Scientist: The target is the sucrose-phosphatase C-terminal domain-containing protein of Sulfidibacter corallicola, possibly just one domain: MEYQVRQEILDLHRFFQDWFNGVLPKNAASVQRLDRALNPQFRIVSPHGILTEKPRLMEGIEQAHGVHAGKGFRIWIDNVTCRQLSPDLMLATYEEWQESEGTKRGRVSSALFQKQVTAPNQVTWLHVHETWLPQSP

The starting design is an 88-residue minibinder: MTPEEAEAERLFREVRRLAEELMRIYEKDLGVPSRAVGPRWFRLVMALDALGPDPSPAEEIKTYREVIAVLEALLAEARRERRRRGRR

Structure prediction before any mutation:
């Protein structure tokens, strides 16, 4: 399970990087990657404590297409750790770093995954909770 | 604590309160929201994300006021729809 979770964290953030840069076609087929990855009950808490449900996320994703194009936008993942909670349930903690126009911002996330054979990496995202990492001097 | 820092903190608590109330209405009372909610919700999340980890109080105040206005509009719509569905 841990291999699939690590790969899913990397692959979904690659999808977001490409989507925000406008590299992917702006169509339903491209967005299906996100839809297949997210559990129907998926929720995300942003660093400001705002909770977003899957329906709101899916309804808004088209507006995110290309919003960072031409800004040197990058996403990378670091320091992934995984804890098996049950045979079908895994908690991961990881850092998500974004760079845009020469500015780096980091967040640490706790994410809950469930086995799902039909998902892109055979795991679905159940929940994400994000916290800002401090900016270093 | 400066007056600006105190105002930013007050506004952030209001952002949190409104967002939680709106989410409660969607989860408990309405289920699937109208099509127009997602784009406006996305804009408020993006606005907050743009602040980053260490915004100035002035940046916070400006952003939180904009976010509150959007949340208040969404909340008014959700409450009106709930009243409509709860007709006697």
């Amino acid at each position: 399970m841990e291999y699939q979770v690590r790969q899913e964290i990397l692959d979904l953030h690659r999808f977001f990087q490409d989507w925000f840069n406008g590299v992917l076609p702006k169509n339903a087929a491209s967005v299906q990657r996100l839809d297949r990855a997210l559990n129907p009950q998926f929720r995300i808490v942003s660093p400001h404590g705002i909770l977003t449900e899957k329906p709101r996320l899916m309804e808004g994703i088209e507006q995110a297409h290309g919003v960072h194009a031409g800004k040197g936008f990058r996403i990378w993942i670091d320091n992934v750790t995984c804890r098996q909670l049950s045979p079908d349930l895994m908690l991961a903690t990881y850092e998500e770093w974004q760079e845009s126009e020469g500015t780096k911002r980091g967040r640490v996330s706790s994410a809950l995954f469930q086995k799902q054979v039909t998902a892109p990496n055979q795991v679905t995202w159940l929940h994400v909770h994000e916290t800002w990492l401090p900016q270093s001097p | 604590m400066t007056p600006e820092e105190a105002e930013a903190e007050r506004l952030f608590r209001e952002v949190r309160r409104l967002a939680e109330e709106l989410m409660r209405i969607y989860e408990k009372d309405l289920g699937v929201p109208s099509r127009a909610v997602g784009p406006r919700w996305f804009r408020l999340v993006m606005a907050l994300d743009a602040l980053g980890p260490d915004p100035s109080p002035a940046e916070e105040i400006k952003t939180y006021r904009e976010v509150i206005a959007v949340l208040e509009a969404l909340l008014a719509e959700a409450r009106r729809e709930r009243r409509r569905r709860g007709r006697r």

Where does it sit?

Colleague: Its first two helices and nearby loops cover the target's His48 loop, the Gly49–Glu53 strand and the helix running through Arg56 to Ala64, reaching Arg105, Arg107 and Trp132. Every structure and binding outcome here is computed, and none is measured. Each step mutates the parent sequence, the best design so far.

Scientist: Does p.Phe12His make it a weaker binder?

Colleague: No, a stronger one by prediction, so it is kept. In helix 1, histidine preserves phenylalanine's contact with target His48 and adds a hydrogen bond to that residue's backbone, which probably explains the gain.

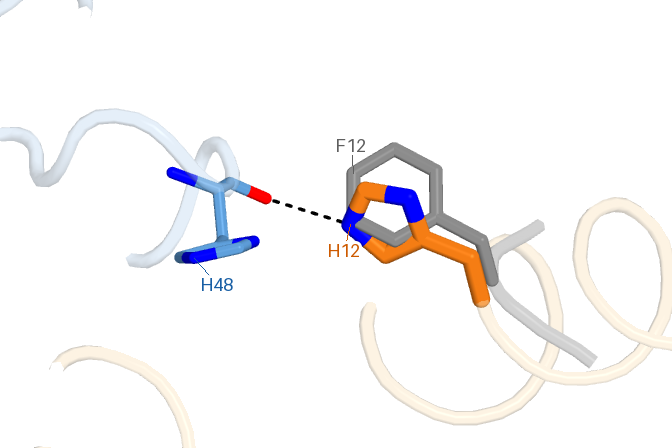
p.Phe12His beside target His48, with the old side chain gray, the new one orange and target residues blue. Only one of the repeated predictions is pictured each time, with dashes for its possible hydrogen bonds; some don't hold up in repeat predictions, and the text doesn't count them.

Scientist: Imagine adding p.Glu9Gln/p.Arg16Leu. How does affinity compare?

Colleague: Predicted affinity is higher, and both carry forward. Neither residue at position 9 steadily contacts the target. Arg16 only grazes target His48, Gly49 and Ile50, whereas leucine settles against Gly49. A nonpolar side chain plausibly suits that exposed strand, though neither mutation is isolated.

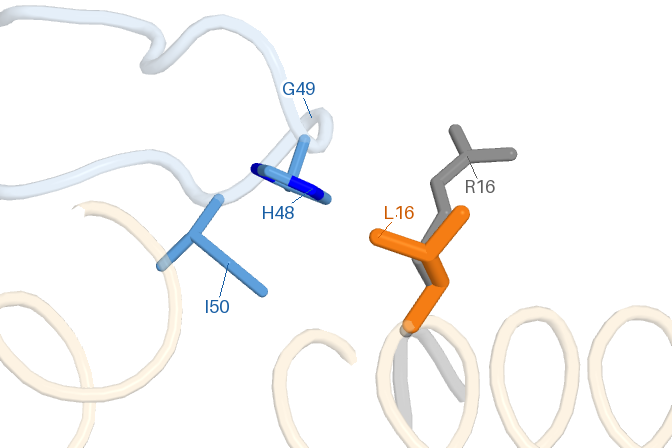
p.Arg16Leu near target His48, Gly49 and Ile50.

Scientist: Can p.Asp49Tyr/p.Gly52Ile out-bind the parent sequence?

Colleague: No, it is predicted to fall far short, with no reliable placement. In the parent, binder Asp49 forms a salt bridge with target Arg107, and the Gly52 backbone hydrogen-bonds to target Trp132. Losing the charge or crowding that loop could be responsible.

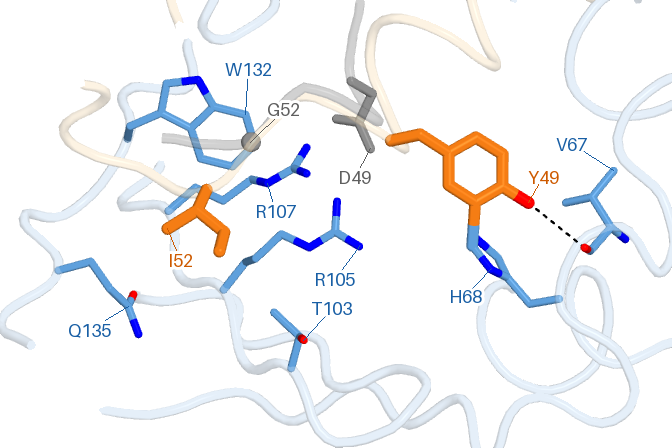
p.Asp49Tyr/p.Gly52Ile with target residues including Arg105, Arg107 and Trp132.

Scientist: Which way does p.His12Leu/p.Arg35Lys shift affinity?

Colleague: Downward, in the prediction. Leucine cannot make histidine's hydrogen bond and only brushes target His48, the likelier cause. Position 35 merely loses a faint contact with target Glu59.

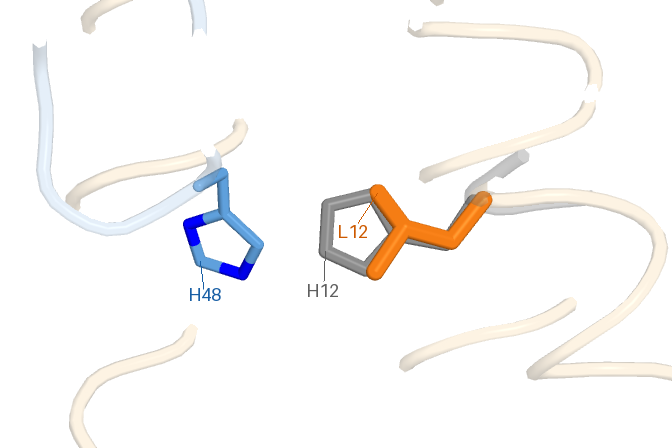
p.His12Leu beside target His48.

Scientist: Does p.Ala19Met/p.Pro53Lys weaken binding?

Colleague: Yes, greatly by prediction, and the complex is too uncertain to read. Binder Ala19 lies just beside target Ile50, and Pro53 rests against target Arg105 and Trp132. Methionine may not fit, or lysine may loosen the loop and repel the arginine.

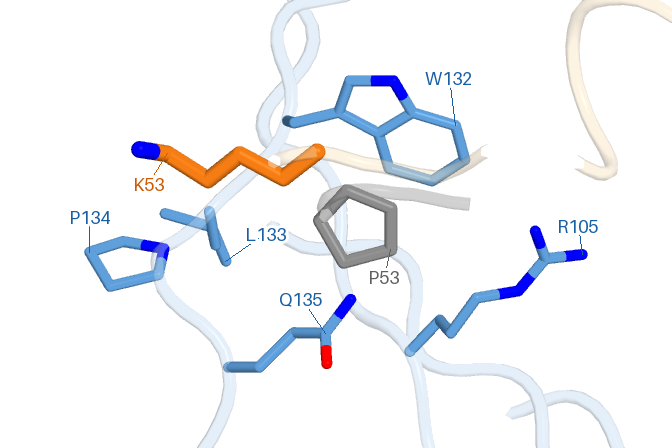
p.Pro53Lys near target Arg105, Trp132 and Gln135.

Scientist: How would a version with p.Met23Trp/p.Leu51Phe compare?

Colleague: Its expected affinity is much lower, without a dependable pose. In the parent sequence, Met23 meets target Arg56 and Leu51 meets target His48. Either aromatic ring might be too bulky.

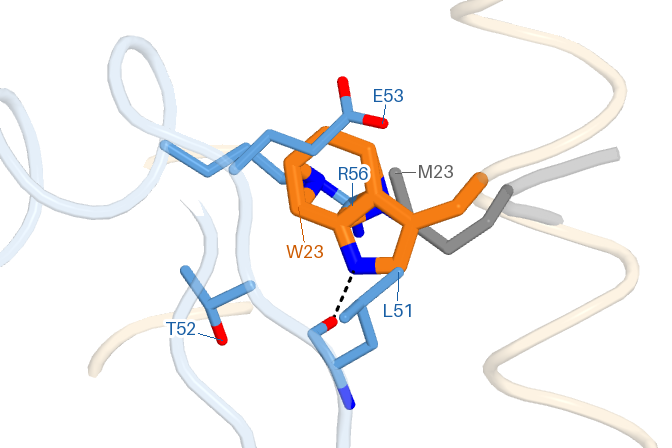
p.Met23Trp near target Leu51, Thr52, Glu53 and Arg56.

Scientist: Can p.Arg43Lys/p.Pro53Lys beat the parent sequence?

Colleague: No, it is predicted to trail badly. Binder position 43 has no steady contact either way. Lys53 keeps target Trp132 but trades Arg105 for Leu133 and Pro134. Both variants carrying it fare poorly, suggesting this loop prefers rigid, uncharged proline.

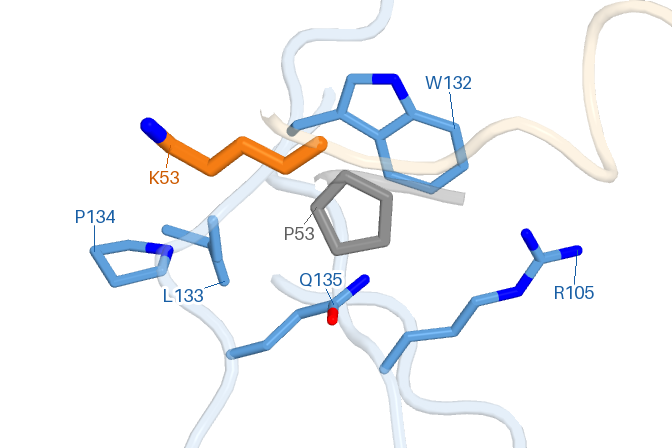
p.Pro53Lys near target Arg105, Trp132, Leu133 and Pro134.

Scientist: Where does p.Leu16Val/p.Leu51Glu/p.Asp54Ala send affinity?

Colleague: Sharply downward in the prediction, with no trustworthy arrangement. Valine may not reach target Gly49, and glutamate puts charge where binder Leu51 lies against target His48. Asp54 only skims target Gln135. The effects cannot be separated.

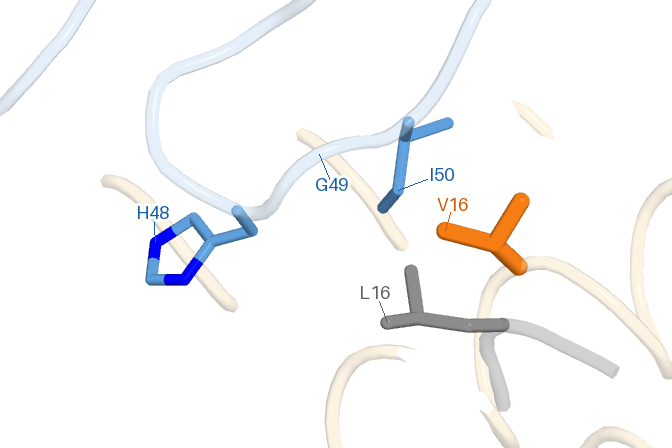
p.Leu16Val near target His48, Gly49 and Ile50.

Scientist: Is the binder weaker with p.Met23Phe/p.Gly38Ser?

Colleague: Yes, much weaker as modelled. Position 23 moves from target Arg56 to Glu53, while Ser38 gains a hydrogen bond to target Glu59. These contacts don't explain so large a drop, though both aromatic residues tried at 23 accompany heavy losses.

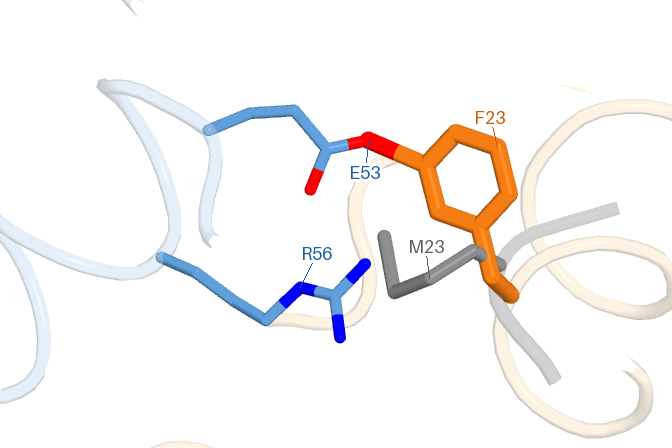
p.Met23Phe near target Glu53 and Arg56.

Scientist: Imagine p.Pro39Ala/p.Leu48Val. How does that compare?

Colleague: Predicted affinity is higher, making this the parent sequence. Ala39 keeps proline's contact with target Gln63, and Val48 touches target His48 as well as Ile50. Binder Val15 and Leu16 now reach Ile50 too. Perhaps the smaller side chains let both helices seat more closely.

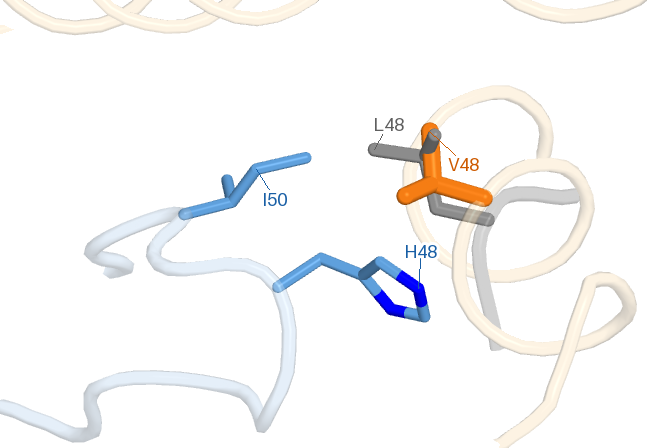
p.Leu48Val against target His48 and Ile50.

Scientist: Can p.Leu16Arg/p.Arg43Lys/p.Met46Gln out-bind that?

Colleague: No, it falls short in the prediction. Binder positions 43 and 46 have no steady target contact. Arginine gives up leucine's snug fit against target Gly49 and Ile50, and binder Val15 and Val48 also lose Ile50, suggesting the nonpolar cluster depends on Leu16.

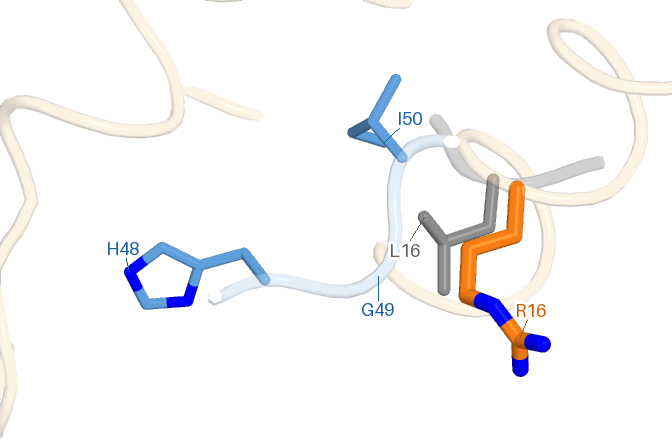
p.Leu16Arg near target His48, Gly49 and Ile50.

Scientist: Which direction for p.Leu16Ala/p.Ala39Leu?

Colleague: Predicted affinity drops steeply. Leu39 still meets target Gln63, but Ala16 no longer reaches the target strand. Binder His12 and Val15 lose their packing against target His48 and Ile50, so helix 1 probably loses support.

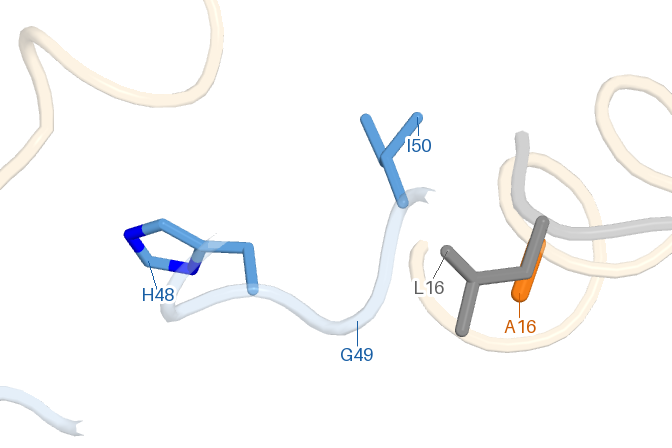
p.Leu16Ala near target His48, Gly49 and Ile50.

Scientist: Does p.Met23Asn/p.Arg35Lys/p.Val67Ala weaken the binder?

Colleague: No, it is predicted to be stronger, and all three carry forward. Where Met23 simply leans on target Leu51, asparagine hydrogen-bonds to that residue's backbone and to target Arg56. Lys35 gains a salt bridge with target Glu62, and position 67 stays off the interface. The polar contacts plausibly outweigh binder Glu27 nearing like-charged target Glu53. Lys35 makes no such bridge alongside Leu12, so its role seems to depend on context.

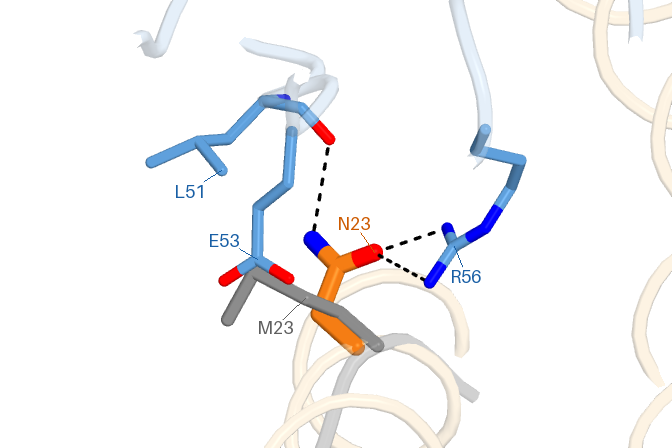
p.Met23Asn near target Leu51, Glu53 and Arg56.

Scientist: How would p.Trp41Phe/p.Glu66Ala compare with this parent sequence?

Colleague: Expected affinity is lower. Position 66 makes no steady contact. In helix 2, phenylalanine still meets target Thr52 and Arg56, but loses Ile50 and lacks the ring NH for tryptophan's hydrogen bond to Thr52.

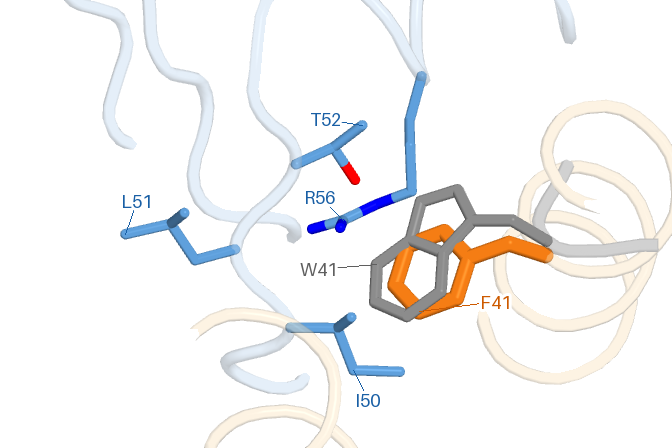
p.Trp41Phe among target Ile50, Leu51, Thr52 and Arg56.

Scientist: Can p.Leu44Ala alone do better than the parent sequence?

Colleague: No, it is predicted to bind less well. Leu44 has only a glancing contact with target Ile50, yet shortening it also costs binder contacts with target Glu59 and Gln63. It may brace helix 2 from within.

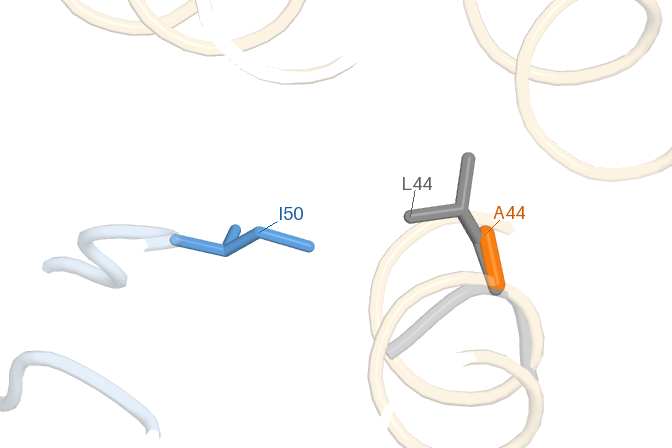
p.Leu44Ala near target Ile50.

Scientist: Which way does p.Val32Ile/p.Trp41Phe/p.Asp49Glu move affinity?

Colleague: Down, by prediction. Glu49 keeps the salt bridge to target Arg107. Ile32 loses valine's contact with target Glu59, and Phe41 again loses target Ile50 and the Thr52 hydrogen bond. Either change could matter.

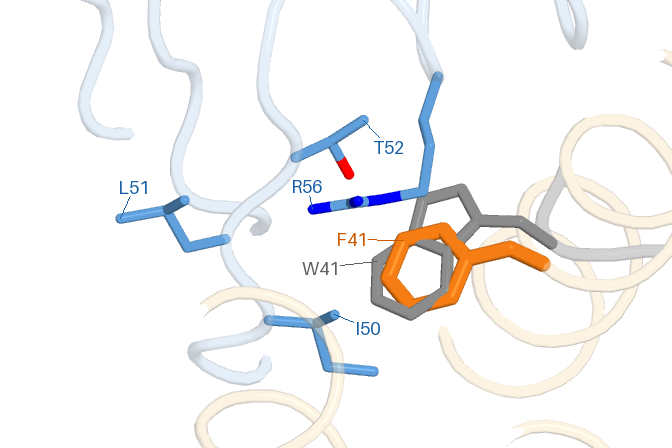
p.Trp41Phe among target Ile50, Leu51, Thr52 and Arg56.

Scientist: Does p.Leu16Glu/p.Phe42Pro give a weaker binder?

Colleague: Yes, far weaker as modelled. Glu16 withdraws from target Ile50. Phe42 covers target Gly60, Gln63 and Ala64, whereas proline reaches only Gly60 and may distort helix 2. Both plausibly hurt.

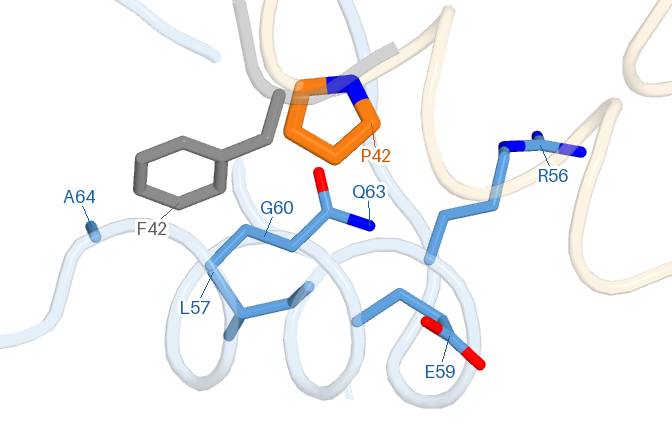
p.Phe42Pro beside the target helix, including Gly60, Gln63 and Ala64.

Scientist: Imagine p.Ala36Gly/p.Trp41Phe/p.Glu81Ala. How does affinity compare?

Colleague: Predicted affinity is roughly unchanged, so the parent sequence stays. Phe41 lacks the Thr52 hydrogen bond but retains target Ile50 this time. Binder Gly36 and Gly38 gain backbone hydrogen bonds to target Glu59, perhaps compensating. Position 81 is off the interface.

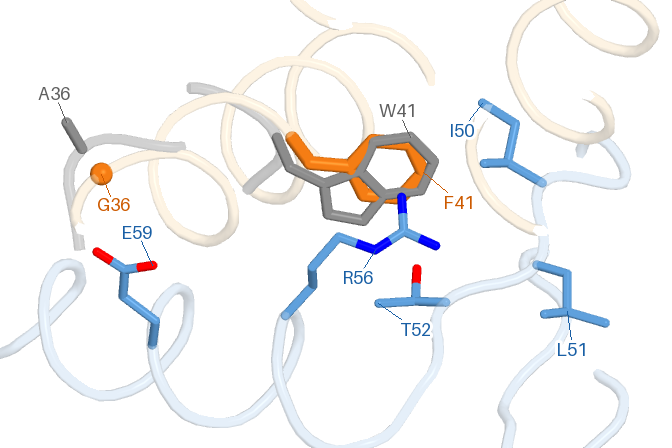
p.Trp41Phe and p.Ala36Gly near target Ile50, Thr52, Arg56 and Glu59.

Scientist: Can p.Ser34Ile/p.Gly52Ser out-bind the parent sequence?

Colleague: No, it is predicted to fall far short. Position 34 only grazes target Glu59 either way. Ser52 loses glycine's backbone hydrogen bonds to target His48 and Trp132, suggesting that this loop needs glycine's small size or unusual backbone angles.

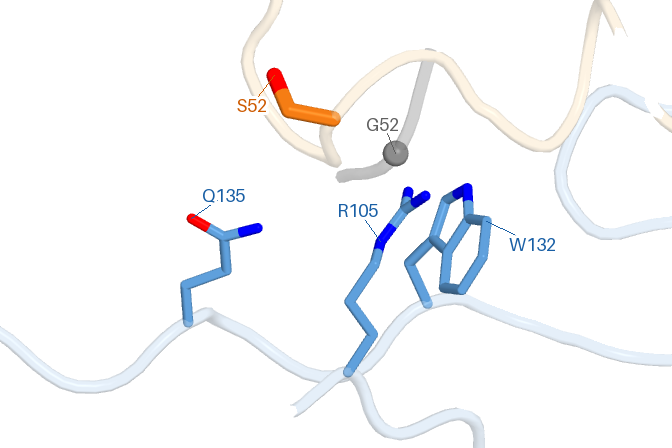
p.Gly52Ser near target Arg105, Trp132 and Gln135.

Scientist: Which design is best overall?

Colleague: The one carrying p.Glu9Gln/p.Phe12His/p.Arg16Leu/p.Met23Asn/p.Arg35Lys/p.Pro39Ala/p.Leu48Val/p.Val67Ala. It is predicted to bind far better than the start, with a confidently modelled interface: MTPEEAEAQRLHREVLRLAEELNRIYEKDLGVPSKAVGARWFRLVMAVDALGPDPSPAEEIKTYREAIAVLEALLAEARRERRRRGRR

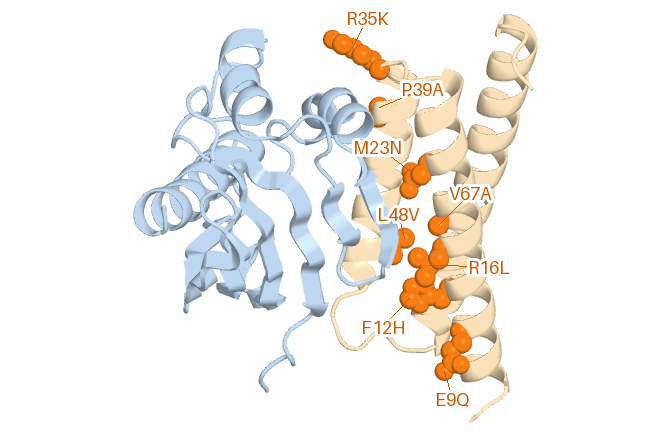
The final complex, with the target pale blue, the binder pale orange and side chains differing from the start as orange spheres.

Scientist: What does this target want from a binder?

Colleague: The predictions favor nonpolar side chains around target Gly49 and Ile50, supplied by binder Val15, Leu16, Trp41 and Val48, with Leu44 in support and Phe42 against the target helix. Around these, they favor hydrogen bonders: His12 for the backbone of target His48, and Asn23 for target Leu51 and Arg56. Binder Glu27, Lys35 and Asp49 offer opposite charges to target Arg43, Glu62 and Arg107, while Gly52 and Pro53 fit the loop against target Trp132.

They disfavor shortened or charged residues at binder position 16, aromatics at 23, proline at 42, and replacing Leu51, Gly52 or Pro53. Most of these mutations come in groups, so their individual effects remain inferences.